# Side-chain swaps in a minibinder against UPF0102 protein DCG64_05895

The target was UPF0102 protein DCG64_05895, from Alphaproteobacteria.

Target sequence: MRPAQADRRQAERTGRIAELAALAWLVCMGHRFLARRYRAAGGEIDLVVRRGRVIIFCEVKYRRPAGHDGMPSPAQQRRICNAAREFIARHHISPDLECRFDLIRISPFTWRESLPLQHLRDAWWCDPA

Starting minibinder: QNEEISEKARKILKVLIRKVFKIFNRAVENGDDDDDDVEKELEILLELLLKVREKFIKLREKQ

The predicted pose of the binder on its target:
């Protein structure tokens, strides 16, 4: 059960490393990097990227042992939505651009997998701003 | 010329992304105290990826 503090620090570092790997993959797939770990008053966004006329707000999840491979919780979704609204306002994002929320899952176990990453496009939505 | 640059850039990006995931897998499997070194290594590779993509965009803009 202990040391929970050391486990939390390791999980946080693994999350940062996963975010870097996801960003590298997105860049290789043609996305333009806009922000990483964007902090806002009401929340935080792991990655913000652009592809063409779409601004994409990404949550990155490292695969966990069985049973919990779902969406961000409703509370987490609200935090991401709040931060996305601030990003849009602060950066004067044109209303002609589409905004999308994606989930990226990364798995280190790749015996037969072609990619250690799943990119779930349009994984959740927020109320229009 | 433009198509040759795009193909070379794609090949370079492929190599870099494979290195990123190899480093990621090593870091997750070991889970050791040298995470700062691994994170720094990944940040260096990411910076290189961004520079490669930026250079590719700039070369297209010169057309």
């Amino acid at each position: 059960m202990r040391p929970a503090q050391a486990d939390r620090r390791q999980a946080e570092r693994t999350g940062r490393i996963a975010e870097l790997a996801a960003l590298a993959w997105l860049v290789c797939m043609g996305h333009r990097f806009l922000a990483r770990r964007y902090r806002a008053a009401g929340g935080e966004i792991d990655l913000v990227v652009r592809r063409g006329r779409v601004i994409i707000f990404c949550e990155v999840k490292y695969r966990r042992p069985a049973g919990h491979d779902g969406m961000p919780s409703p509370a987490q979704q609200r935090r991401i939505c709040n931060a996305a609204r601030e990003f849009i306002a602060r950066h004067h994002i044109s209303p002609d651009l589409e905004c999308r929320f994606d989930l990226i899952r990364i798995s280190p176990f790749t015996w037969r997998e072609s990619l250690p990453l799943q990119h779930l496009r349009d994984a959740w939505w927020c109320d229009p701003a | 010329q433009n198509e040759e640059i795009s193909e070379k850039a794609r090949k370079i990006l492929k190599v870099l992304i494979r290195k990123v995931f190899k480093i990621f897998n090593r870091a997750v499997e070991n889970g050791d105290d040298d995470d700062d070194d691994v994170e720094k290594e990944l940040e260096i590779l990411l910076e290189l990826l961004l520079k490669v993509r930026e250079k590719f965009i700039k070369l297209r803009e010169k057309q």

All structures and binding outcomes here are computed predictions, with no experiment behind them.

1. E39D shortened a glutamate in the binder's second helix that lay against target R16 and formed a salt bridge with it. Following the swap, the complex showed impaired predicted binding, and the start remained the running best. No reliable pose emerged. Aspartate keeps the charge, so its shorter reach may have been the problem.

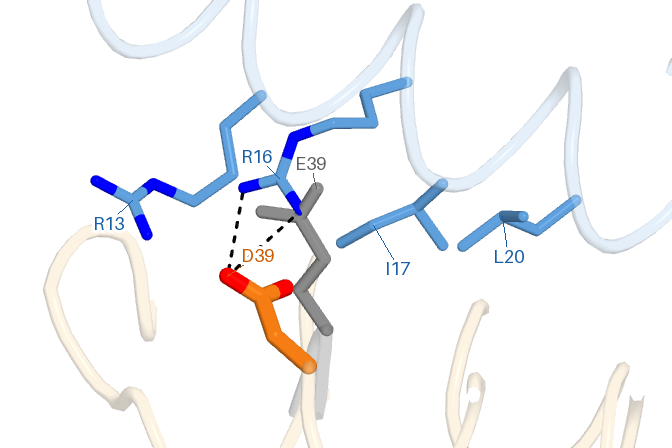
E39D, with the old side chain in gray, the new one in orange, and target R13, R16, I17 and L20 in blue. Each close-up shows one of several predicted models, with close polar atoms joined by dashes; the text follows the consensus of the predictions, so the two can differ.

2. D35Q and L46E changed helix 2, where D35 had formed a salt bridge with target R13 and L46 had touched target L23 and A24. The pair was likely a large setback and was dropped. The binder could not be placed with confidence. Losing a charge pair or burying a carboxylate against nonpolar residues could each have contributed.

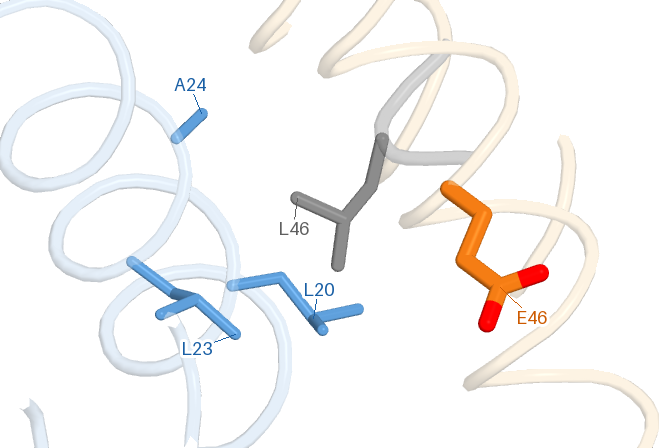
L46E beside target L20, L23 and A24.

3. G31N replaced a binder loop glycine that grazed target Q10. Given this swap, binding was expected to be essentially unaltered, and glycine stayed. The asparagine only brushed target Q10 and R13, probably too lightly to matter.

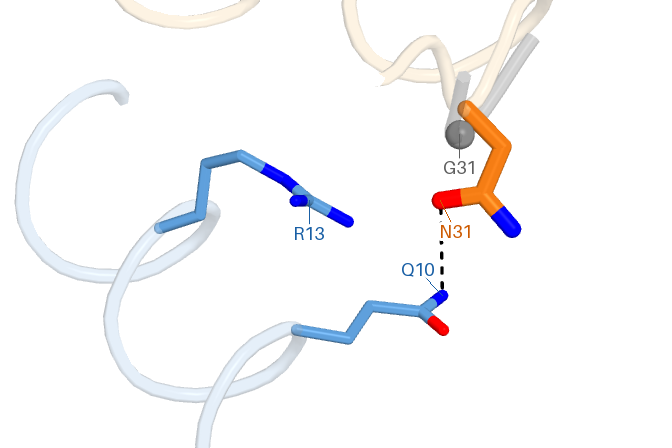
G31N with target Q10 and R13.

4. F21L and L49F altered both helices. In helix 1, F21 had contacted target A21, W25, P116 and L117; in helix 2, L49 had met target A24 and C28. Following these swaps, modelled binding was severely impaired, and neither was kept. There was no dependable pose. Leucine may have underfilled the broad site at binder position 21, or phenylalanine may have crowded position 49.

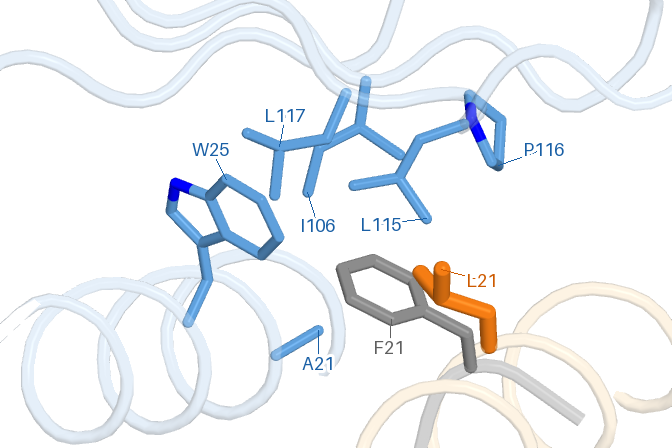
F21L among target A21, W25, I106, P116 and L117.

5. E29M replaced a helix 1 glutamate that had no consistent contact with the target. It was likely an improvement, and this design became the running best. Methionine rested on target P108, suggesting that a nonpolar side chain here extended the interface over the proline ring.

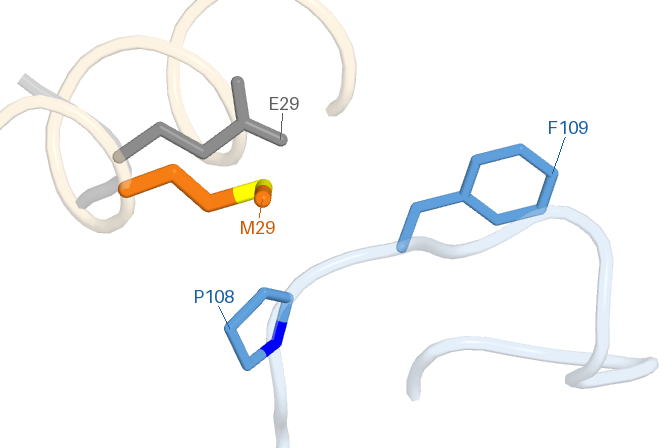
E29M near target P108 and F109.

6. L49R put a charge in helix 2, where leucine had touched target A24 and C28. Given this swap, binding was expected to be greatly diminished, so L49 stayed. The prediction gave no trustworthy placement. This nonpolar patch probably could not accommodate a long, charged side chain or compensate it for lost water.

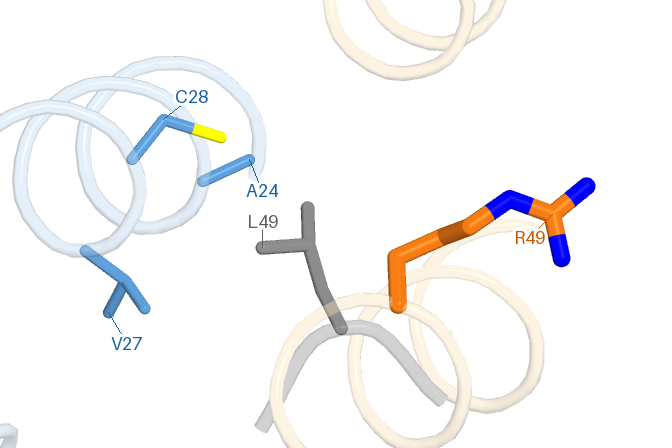
L49R with target A24, V27 and C28.

7. V20Q and F21K changed neighbors in helix 1. V20 had met target A21 and A24, while F21 had contacted target A21, W25, I106, P116 and L117. The pair was likely a major setback and was discarded. No pose was convincing. Both swaps brought polar groups into the hydrophobic center of the interface, a plausible cause, though their effects could not be separated.

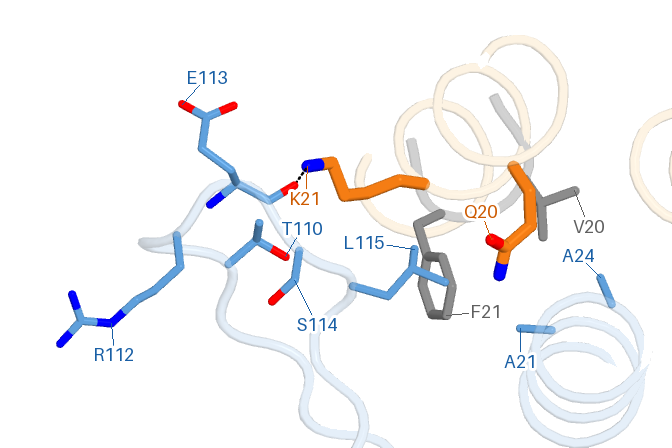
V20Q and F21K with target residues including A21, A24, E113 and L115.

8. I17L and L50I exchanged side chains for their isomers. Binder I17, in helix 1, had touched target A24, W25 and C28; L50, in helix 2, had touched target V27 and F33. Following the swaps, the complex showed improved predicted binding, and both joined M29 in the running best. Each residue kept its partners, so the contacts did not explain the gain. Altered branching may have refined the fit at either site.

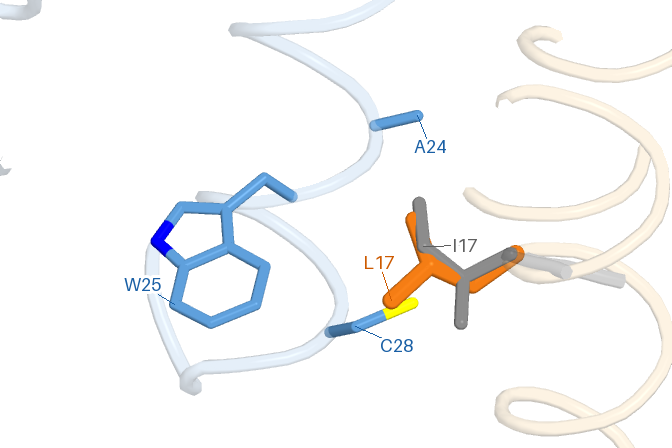
Binder I17L against target A24, W25 and C28.

9. N25D and E39P came together. In helix 1, N25 had touched target P108 and F109 and hydrogen-bonded to the F109 backbone; in helix 2, E39 had paired with target R16. Given these swaps, binding was expected to be sharply diminished, and both were dropped. D25 made no stable contact, and P39 met target I17 instead of R16. Binder F21, F24 and V28 lost target I106, S107 and P108, respectively, although new contacts appeared, including a backbone hydrogen bond from binder D37 to target R13. The missing polar links or proline's disturbance of the helix might account for the decline.

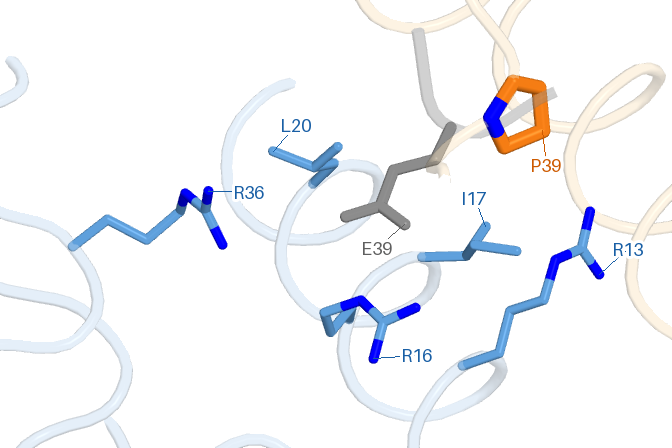
E39P with target R13, R16, I17, L20 and R36.

10. L13W enlarged a helix 1 residue that sat against target C28. It was likely a setback, and leucine was retained. Tryptophan reached no additional partner, while binder D35 lost its contact and salt bridge with target R13. The bulky ring may have shifted the binder enough to disturb that distant pair.

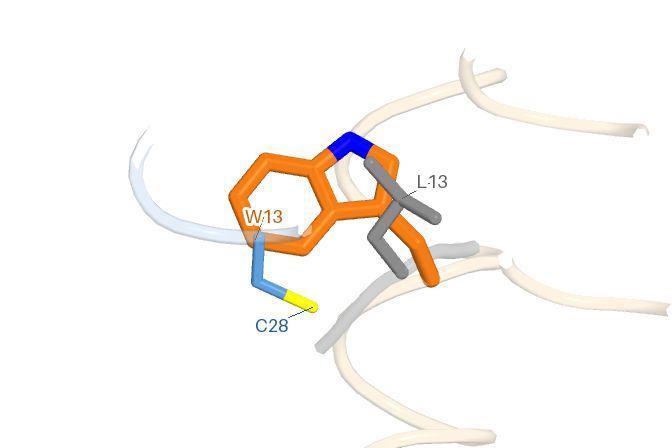
L13W next to target C28.

11. L13S, L17I and V28W all fell in helix 1. L13 had touched target C28, L17 had met target A24, W25 and C28, and V28 had rested on target Y62 and P108. Following the swaps, computed binding was heavily impaired, and none was kept. S13 only skimmed target C28, binder I17 kept the same partners, and W28 added target R63 and F109. However, binder N25 and R53 lost their hydrogen bonds to the target backbone at F109 and G30. Less bulk at one end and more at the other may have tilted the binder, but no single swap could be blamed.

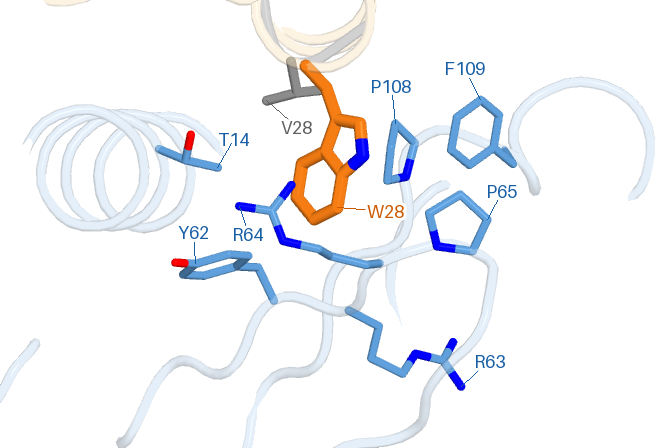
V28W with target residues including Y62, R63, P108 and F109.

12. I57V trimmed a helix 2 residue with no lasting target contact. Given this swap, binding was expected to be about the same, and the running best stood. Valine also stayed off the interface, which probably explained the indifference.

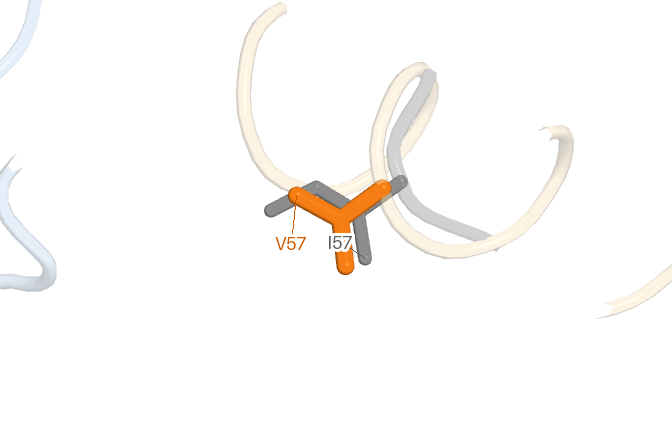
I57V, with no target residue close enough to draw.

13. A27G removed a helix 1 methyl group that lightly touched target I17. It was likely a wash and was not adopted. The glycine made a backbone hydrogen bond with target R13, and binder V38 gained contact with target I17. Glycine's low helix propensity may have offset these additions.

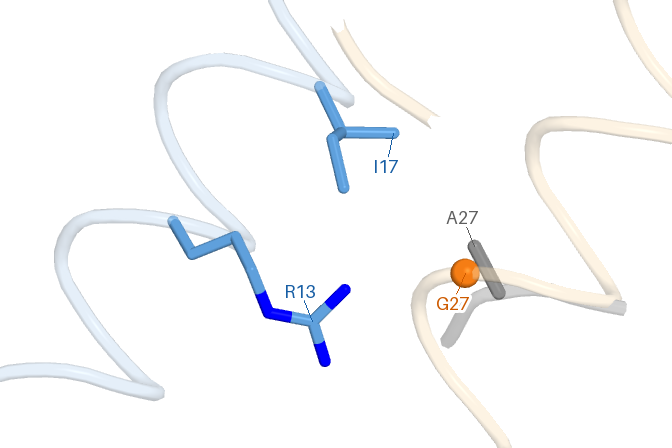
A27G near target R13 and I17.

14. S6I in helix 1 and E47Q in helix 2 changed residues that did not regularly touch the target. Following the swaps, the complex showed roughly unchanged predicted binding, and the running best was left alone. Neither new side chain engaged the target, consistent with tolerant positions outside the interface.

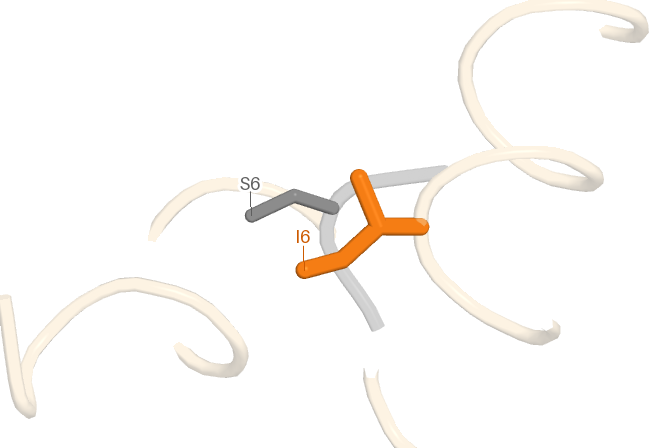
S6I, with no target residue within drawing range.

15. L17M placed an unbranched side chain in helix 1, where leucine had contacted target A24, W25 and C28. Given this swap, binding was expected to be diminished, so L17 stayed. Methionine kept those partners, but binder F21 lost target A21, and the salt bridge to target R13 passed from binder D35 to D36. Since isoleucine, leucine and methionine all reached the same residues, shape and flexibility probably mattered beyond hydrophobicity alone.

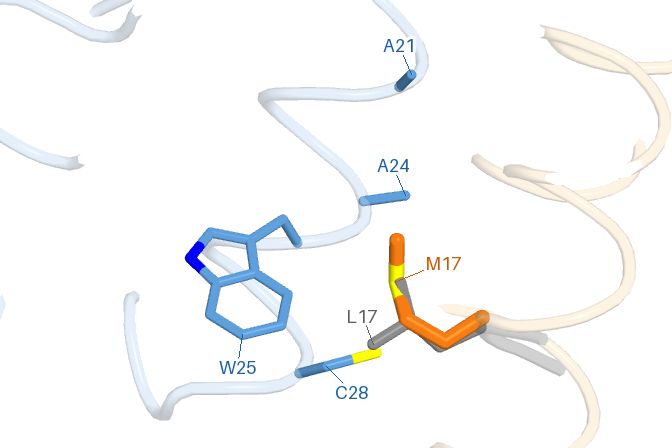
L17M beside target A21, A24, W25 and C28.

16. S6I, D35K and I57V were combined. D35, in helix 2, had formed a salt bridge with target R13, whereas S6 and I57 had no regular partners. The combination was likely an improvement and became the running best. K35 lay along target R13, T14 and I17, binder D36 took over the salt bridge, and binder V38 gained target I17. I6 and V57 remained off the interface, as in designs 14 and 12. Lysine's long chain may have added packing while its neighbor supplied the negative charge, but D35K was never tried alone, so the gain belonged to the set.

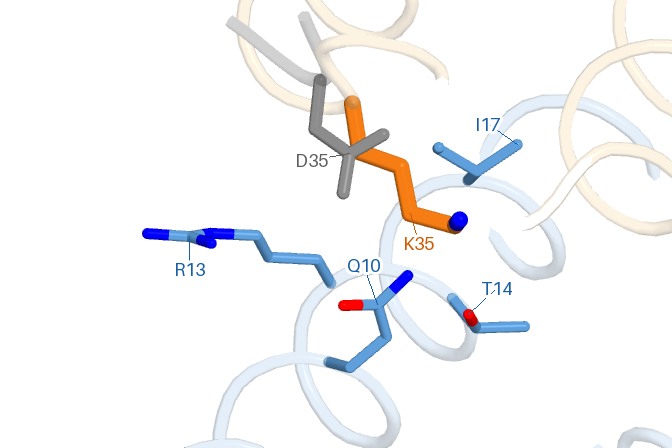
D35K with target Q10, R13, T14 and I17.

Design 16 was the best overall and was predicted to bind far better than the start, with a confidently modelled interface. It carried S6I, I17L, E29M, D35K, L50I and I57V.

Final sequence: QNEEIIEKARKILKVLLRKVFKIFNRAVMNGDDDKDDVEKELEILLELLIKVREKFVKLREKQ

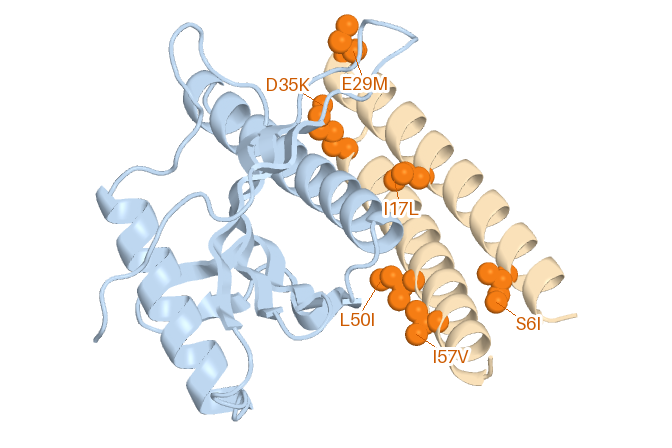
The final complex, with the target in pale blue, the binder in pale orange, and side chains that differ from the start as orange spheres.

The predictions favored two helices presenting a closely fitted nonpolar face to the target helix from I17 to C28. On the binder, that meant aromatic F21 and F24 surrounded by aliphatic L13, L17, V20, L42, L46, L49 and I50, although F24 and L42 were never varied. Nonpolar V28 and M29 covered target P108, beside a hydrogen bond from binder N25 to the target F109 backbone.

Around target R13, R16 and R36, the favored design placed acidic D36, E39 and E43, with the long K35 side chain alongside. Glutamate was preferred to aspartate at binder position 39.

The predictions argued against arginine at binder position 49, tryptophan at 13 and methionine at 17. Combinations that put polar or charged groups on the nonpolar face, reshuffled its large and small side chains, or included proline in helix 2 were also strongly disfavored.